# Designing a minibinder against thymidine kinase, one substitution at a time

Target, thymidine kinase (possibly one domain of it): MCEVFLYFYRHKRKITLTHFVMITIVTGEKDSGKSSYLQNWYTKSPEGCGILSQKVIRNDLVAGYDMLLLPSLVRVPLCRTSNYLNDLQTLDTTTQGRFTFSASTFQEAISQTMPLLLCADTFWLDEIGQLELNNQGYAPLLHFAMMQCCDLRLGVRLSLMPDIIECFDLHACQIIKLS

Starting binder, a 94-residue minibinder: MKEIAKIDVDISGKKDIVRVYEDKVIIYLSDGEVKGYPKKQAPEGFYMMLGIIFNAIFNGLEVTVRIRYDPNVPNKDLDLFIEILKYANERLKQ

Backbone model:
Amino acid sequence: MCEVFLYFYRHKRKITLTHFVMITIVTGEKDSGKSSYLQNWYTKSPEGCGILSQKVIRNDLVAGYDMLLLPSLVRVPLCRTSNYLNDLQTLDTTTQGRFTFSASTFQEAISQTMPLLLCADTFWLDEIGQLELNNQGYAPLLHFAMMQCCDLRLGVRLSLMPDIIECFDLHACQIIKLS
Amino acid sequence: MKEIAKIDVDISGKKDIVRVYEDKVIIYLSDGEVKGYPKKQAPEGFYMMLGIIFNAIFNGLEVTVRIRYDPNVPNKDLDLFIEILKYANERLKQ
Repeated sequence: MCEVFLYFYRHKRKITLTHFVMITIVTGEKDSGKSSYLQNWYTKSPEGCGILSQKVIRNDLVAGYDMLLLPSLVRVPLCRTSNYLNDLQTLDTTTQGRFTFSASTFQEAISQTMPLLLCADTFWLDEIGQLELNNQGYAPLLHFAMMQCCDLRLGVRLSLMPDIIECFDLHACQIIKLS
Repeated sequence: MKEIAKIDVDISGKKDIVRVYEDKVIIYLSDGEVKGYPKKQAPEGFYMMLGIIFNAIFNGLEVTVRIRYDPNVPNKDLDLFIEILKYANERLKQ
């Protein structure tokens, strides 16, 4: 029988990222092209791990989003509007605005991604929003990523950006604002 | 049937318990909720516990994690859980 005992207490001293680490926030209004920007960036620099977002269009309207898991490129349904909930194939859901999110898909995707952060040089996360401000969605993944010495490439809606920066202590970041 | 590991998580006096078996993981939350995960879904259970732990740490709560396990029964998901927690512990000391 082996035993591991760990004590955690976060001191007032904050985790300091090295000057070789770049935090980049891609931000803009709804439908400003944040997800396309991040996906094009990954295509040109396919490094590290993370979760990107892909828009789902049905009947010329946004029906929801899929996760794109990196680097595997596996695509899974993340959220849908009420007309397309059958895409989610789960009862464990949370509604935020006009979208209903799959909690089990969050858990599975994050469980596959968190181990990859142990060796990652770059971490991609699109999108950080109200769920994460409420300690839901991707919040645990982002907390762990902030402990790493890796570049962060984050998608954040413009209206939530001040709250997200404060909540996750992202003040020393580069901002790419899309119009 | 045979318990191969037990994880005790104490978050400011509230205890969560993870019991690991060869074929399943059962999580007992401090609010009385019990969640079962078949072997294929064990990573999801460990992720849920990591999420609870990291959210608590980030919010300034004291967290202790005690893991007792049989070293003769390999478990990849448990090993990864331990590795992630040890890494976080080292980073937070600095």

Thymidine kinase adds a phosphate to thymidine, a DNA building block. Every structure and binding effect described here is computed by a model, not measured in a laboratory.

The binder meets the target in two ways. Its strand, from Val63 to Tyr69, pairs backbone to backbone with the target's strand from Cys2 to Phe8. Beside it, two binder helices cover a largely greasy surface formed by the target's Met114, Leu118, Phe144 and Met147. Polar and charged groups lie around that surface, including the target's Glu3, Gln107, Asn135, His143 and Gln148.

Each design below alters the running best, meaning the best-ranked design so far.

## E44Y, P71S and E83D

Q: In the starting binder, Glu44 on the first helix lies against the target's Glu108, a like charge. Pro71, in a loop, covers Met1 and Cys2, and Glu83 on the second helix rests on Leu118. What happens when they become tyrosine, serine and aspartate?

A: The design ranks lower, so the start remains the running best. Tyr44 gains a hydrogen bond to the backbone of Ser104 and touches Gln107, but Ser71 and Asp83 keep only slight contact with Cys2 and Leu118. Smaller side chains at 71 and 83 probably cover less of the target, though the three effects cannot be separated.

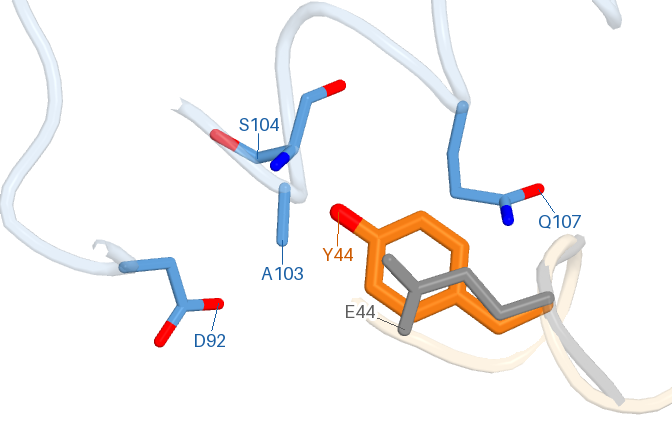
E44Y beside the target's Asp92, Ala103, Ser104 and Gln107, with the old side chain in gray, the new one in orange and the target's residues in blue. Throughout, dashed lines are the polar contacts of just the one model drawn; the text counts only contacts that most of the models share.

## Y87K

Q: Tyr87, on the second helix, covers Leu118 and Phe144 and hydrogen-bonds to Gln148. What does lysine do here?

A: This substitution is predicted to strengthen binding, and it is carried forward. Lys87 gives up the hydrogen bond but still reaches Leu118, Phe144 and Gln148. Perhaps its long chain covers the greasy residues while its charge stays in water; the contacts alone don't account for the gain.

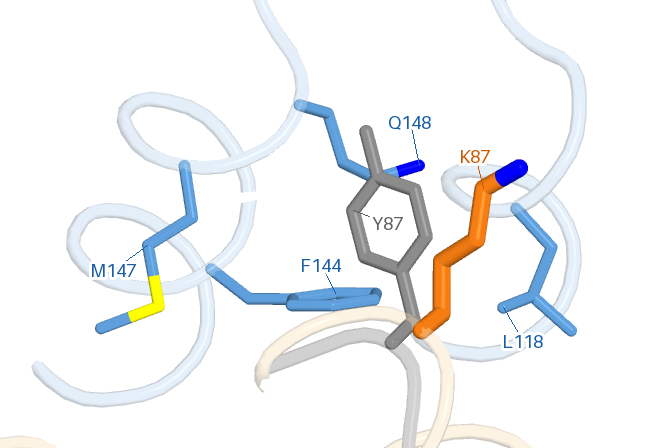
Y87K beside the target's Leu118, Phe144, Met147 and Gln148.

## N89F

Q: Asn89, also on the second helix, touches Leu6 and Phe8 and hydrogen-bonds to the backbone of Tyr7. Could phenylalanine take its place?

A: Binding is predicted to weaken greatly, and the running best stands. Phe89 touches Leu6, Tyr7 and Phe8, so greasy contact is not what is missing. The likely cost is the hydrogen bond, which a phenylalanine side chain cannot make.

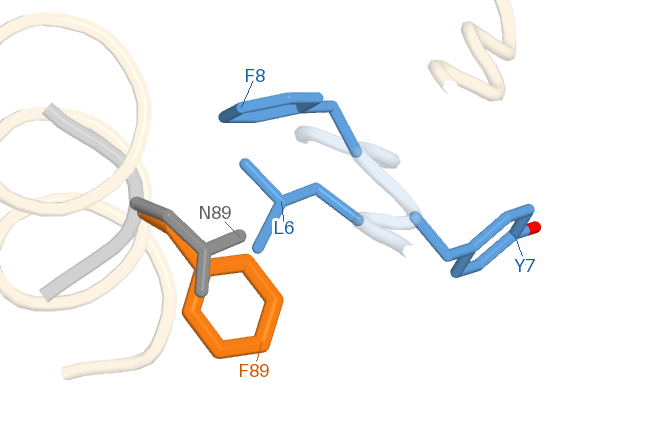
N89F beside the target's Leu6, Tyr7 and Phe8.

## N55D and R91M

Q: Asn55 on the first helix sits against Asn135, and Arg91 near the end of the second lies on Met147. What if they become aspartate and methionine?

A: The pair ranks far lower and is set aside. Neither new side chain holds a steady contact with the target, and Lys87 loses its touch on Phe144 and Gln148. Asp55 adds a negative charge and Met91 removes a positive one, so the change in charge may matter, but this design cannot say which substitution does the harm.

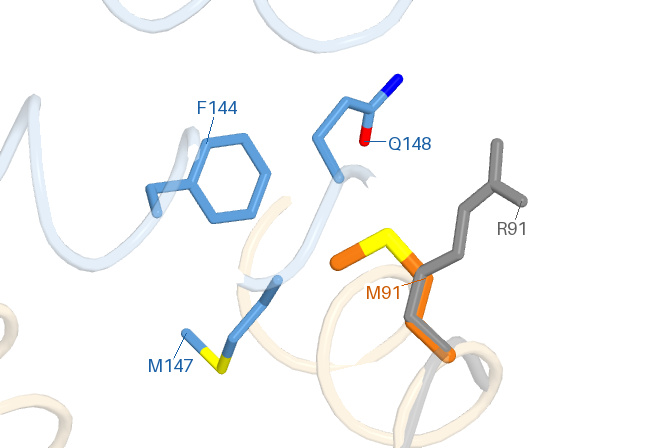
R91M beside the target's Phe144, Met147 and Gln148.

## R66E, I84K and R91N

Q: Arg66, on the binder's strand, forms a salt bridge with the target's Glu3 and touches Phe5. Ile84 sits on Met114 and Phe144, and Arg91 on Met147. What follows from glutamate, lysine and asparagine?

A: The design is predicted to bind far more weakly, leaving the running best unchanged. The model is too unsure of how this variant docks for new contacts to be read. One plausible factor is that Glu66 would set a negative charge near Glu3, but the three substitutions remain entangled.

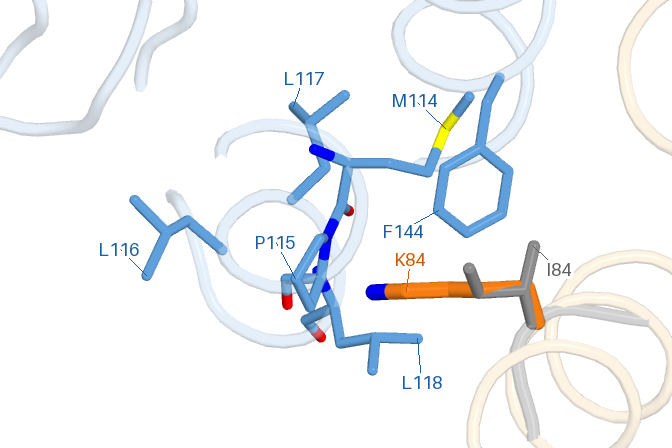
I84K, with the variant laid onto the earlier design's pose, beside the target's Met114, Pro115, Leu116, Leu117, Leu118 and Phe144.

## K6V, F58M and I84Y

Q: Lys6, on the first strand, has no steady contact with the target. Phe58 touches Arg10, His143 and Met146, and its backbone hydrogen-bonds to Arg10. Ile84 covers Met114 and Phe144. How do valine, methionine and tyrosine fare?

A: Together they rank higher, and all three are carried forward. Val6 still touches nothing steadily. Met58 keeps the backbone bond and lies on Arg10 and Met147, while Tyr84 extends its contact to Pro115 and Leu118. Tyrosine's greater size may help by covering more greasy surface, but the gain belongs to the group.

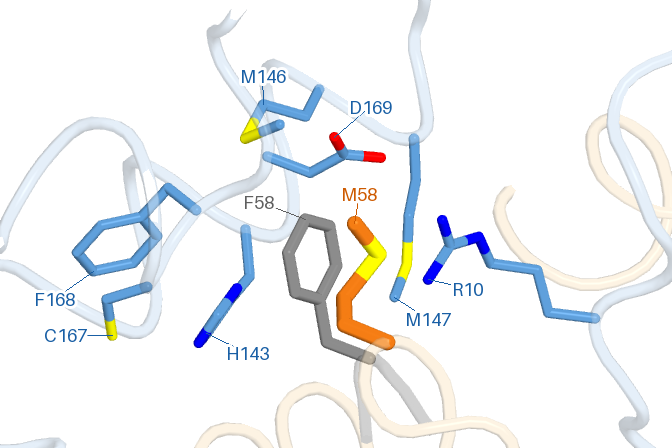
F58M beside the target's Arg10, His143, Met146, Met147, Cys167, Phe168 and Asp169.

## N55S

Q: Asn55 still rests against Asn135. What does the smaller serine do?

A: The predicted binding is essentially unchanged, and Asn55 stays. Ser55 leaves Asn135 and touches His143 instead, while the binder's Tyr47 gains contact with Pro140. These shifts may offset each other.

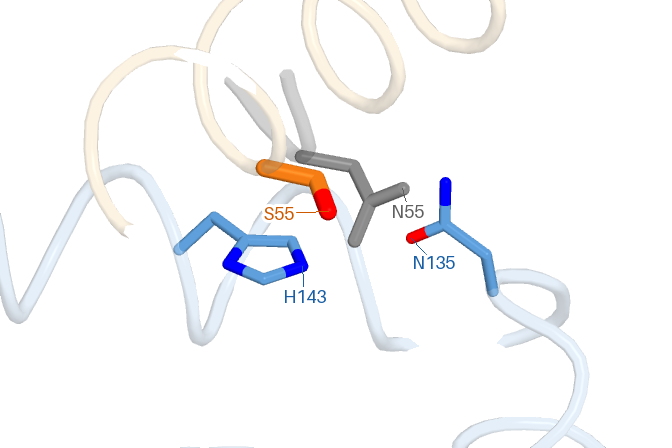
N55S beside the target's Asn135 and His143.

## G51A and A88S

Q: Gly51, on the first helix, hydrogen-bonds to Asn135 through its backbone. Ala88, on the second, touches Met147. What do alanine and serine change?

A: The pair is predicted to improve binding, and both substitutions join the running best. Ala51 keeps the backbone bond and adds contact with Pro140; Ser88 stays against Met147. The small greasy group on Ala51 may be a good match for the proline, though neither substitution is tested alone.

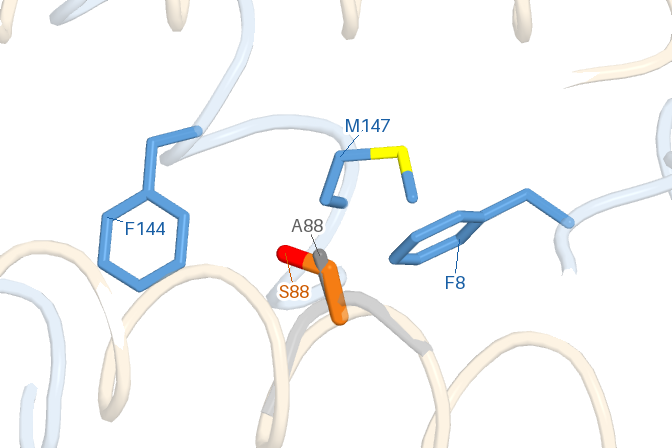
A88S beside the target's Phe8, Phe144 and Met147.

## L61V and L85M

Q: Leu61, in a loop, grazes Phe8 and Tyr9, while Leu85 on the second helix sits firmly on Phe8. Do valine and methionine serve as well?

A: This design ranks level with the running best, which is kept. Val61 grazes the same residues, and Met85 lightly touches Leu6 and Phe8. Both substitutions trade one greasy side chain for another, which probably explains the small effect.

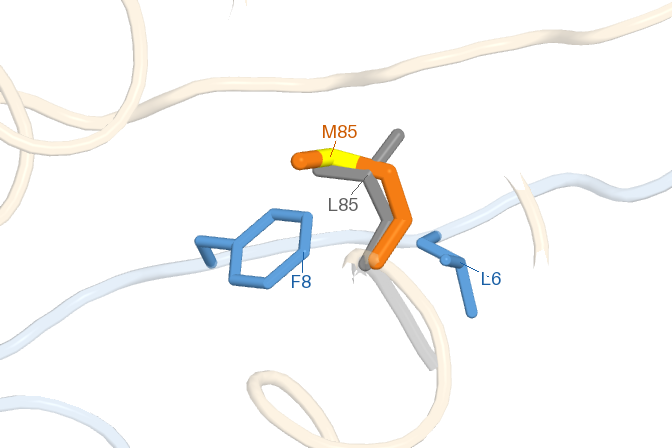
L85M beside the target's Leu6 and Phe8.

## E44T

Q: Glu44 now lies against Gln107. What if it becomes threonine?

A: No real change is predicted, and Glu44 remains. Thr44 hydrogen-bonds to Gln107 through both backbone and side chain, but Met58 loses His143 and Phe168, and Leu80 loses Pro115. The new polar contacts may simply balance those losses.

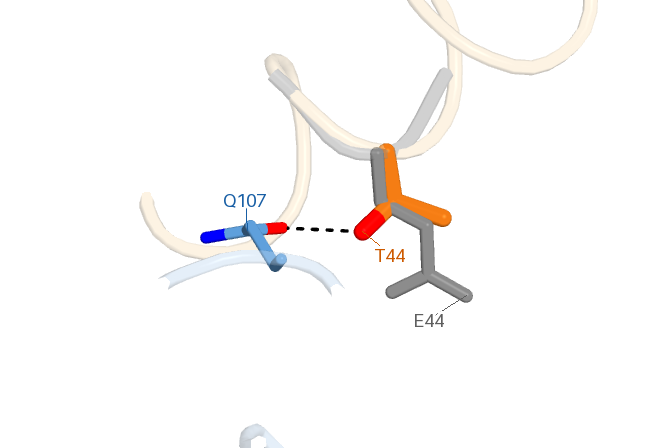
E44T beside the target's Gln107.

## R91K

Q: Arg91 now only grazes Met147, Gln148 and Cys149. Can lysine replace it?

A: It ranks about equal, so Arg91 is retained. Lys91 settles against Gln148. Keeping the positive charge is the likeliest reason that little changes.

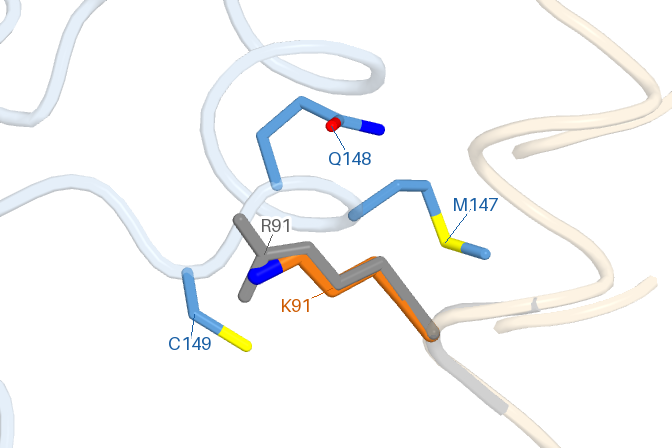
R91K beside the target's Met147, Gln148 and Cys149.

## E83Y

Q: Glu83 rests on Leu118. Would a large aromatic side chain do better?

A: Predicted binding falls sharply, and Glu83 stays. Tyr83 still touches Leu118, but Ala51 loses its backbone bond to Asn135 and Asn55 its contact there. The bulkier ring may disturb the fit between the two proteins.

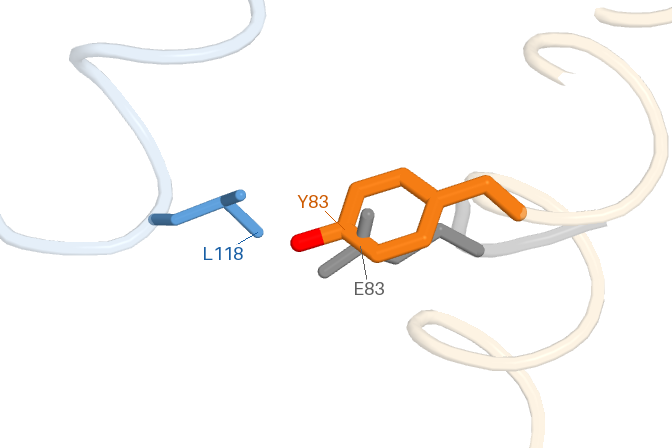
E83Y beside the target's Leu118.

## R68P

Q: Arg68, on the binder's strand, lies against the target's Glu3. What does proline do there?

A: The design ranks lower and is not adopted. Pro68 only grazes Met1, Cys2 and Glu3. It also lacks the positive charge that suits a glutamate, a likely part of the loss.

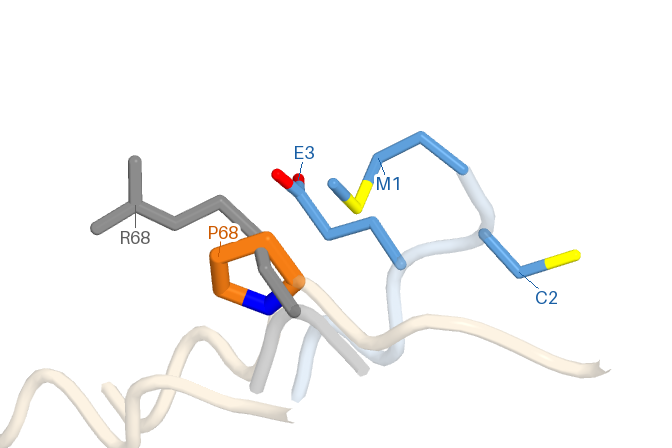
R68P beside the target's Met1, Cys2 and Glu3.

## N55S in the current background

Q: Asn55 now touches both Asn135 and His143. Does serine behave as it did before G51A and A88S were added?

A: No: this time it is predicted to weaken binding greatly, and Asn55 stays. Ser55 keeps His143 but not Asn135, and Met58 loses His143 and Phe168. Serine is probably too short to span both neighbors, though the earlier level result shows that the cost depends on the surrounding design.

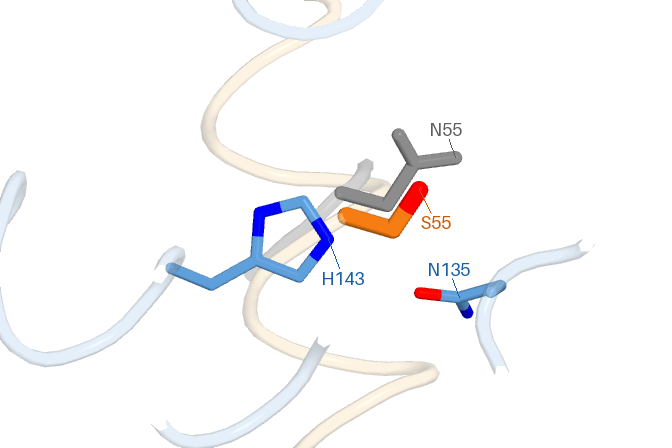
N55S, in the later background, beside the target's Asn135 and His143.

## Y84I, S88A and N89E

Q: Tyr84 covers Met114, Pro115, Leu118 and Phe144; Ser88 touches Met147; Asn89 hydrogen-bonds to the backbone of Tyr7. What if they become isoleucine, alanine and glutamate?

A: The trio ranks about the same, so the running best holds. Ile84 keeps Met114 and Phe144, Ala88 grazes Phe8 and Met147, and Glu89 retains the bond to Tyr7 as well as contact with Leu6 and Phe8. That preserved bond may help explain the level result.

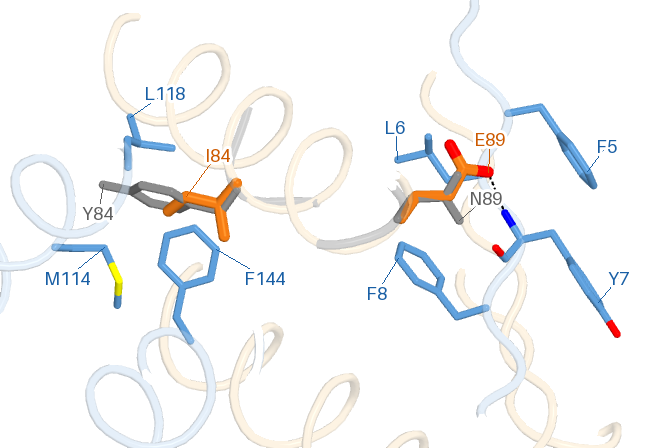
Y84I and N89E beside the target's Phe5, Leu6, Tyr7, Phe8, Met114, Leu118 and Phe144.

## N55H

Q: Asn55 touches Asn135 and His143. Can histidine cover both?

A: It can, and the predicted binding hardly moves; Asn55 is kept. His55 is polar and large enough to reach both residues, which probably explains why it is tolerated.

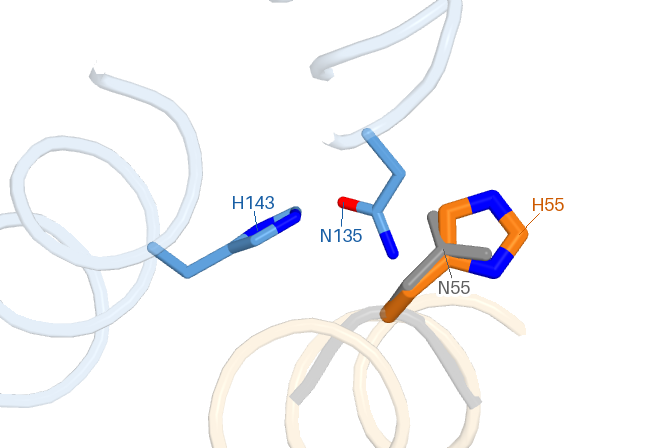
N55H beside the target's Asn135 and His143.

## The overall best

The best-ranked design carries Y87K, K6V, F58M, I84Y, G51A and A88S, and is predicted to bind far more strongly than the start.

Final binder: MKEIAVIDVDISGKKDIVRVYEDKVIIYLSDGEVKGYPKKQAPEGFYMMLAIIFNAIMNGLEVTVRIRYDPNVPNKDLDLFIEYLKKSNERLKQ

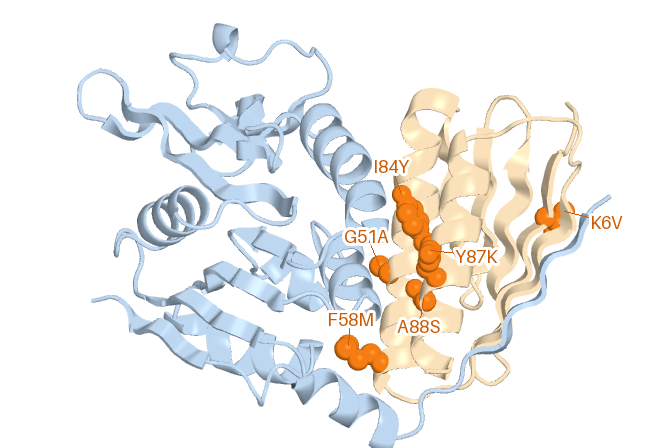
The whole final complex, with the target in pale blue, the binder in pale orange and the side chains that differ from the start as orange spheres.

## What this target wants from a binder

The predictions favor a binder strand paired with the target's Cys2 to Phe8, with positive side chains facing Glu3. Replacing Arg68 with proline is unfavorable, and reversing the charge at Arg66 appears only in a group that ranks far lower.

Position 89 calls for a polar side chain that can hydrogen-bond to the backbone of Tyr7. Asparagine does this, and glutamate does so within a level-ranking trio; phenylalanine does not.

Over Met114, Leu118 and Phe144, position 84 suits a greasy or aromatic side chain. Tyrosine and isoleucine both look workable, while lysine is doubtful, seen only in a poor group. Nearby, lysine is favored over tyrosine at 87. Glutamate is the safest choice at 83, since tyrosine costs much and aspartate sits in a lower-ranked trio.

On the first helix, position 55 favors a polar side chain that reaches both Asn135 and His143, as asparagine and histidine do. Serine is risky, and aspartate is suspect but not isolated. Alanine at 51 looks compatible with Pro140. Position 44 tolerates glutamate or threonine.

At 91, a positive charge is the cautious choice: lysine matches arginine, while methionine and asparagine appear only in groups that rank far lower. Above all, the predictions warn against judging a substitution by greasy contact alone, or assuming that its effect will survive a change of background.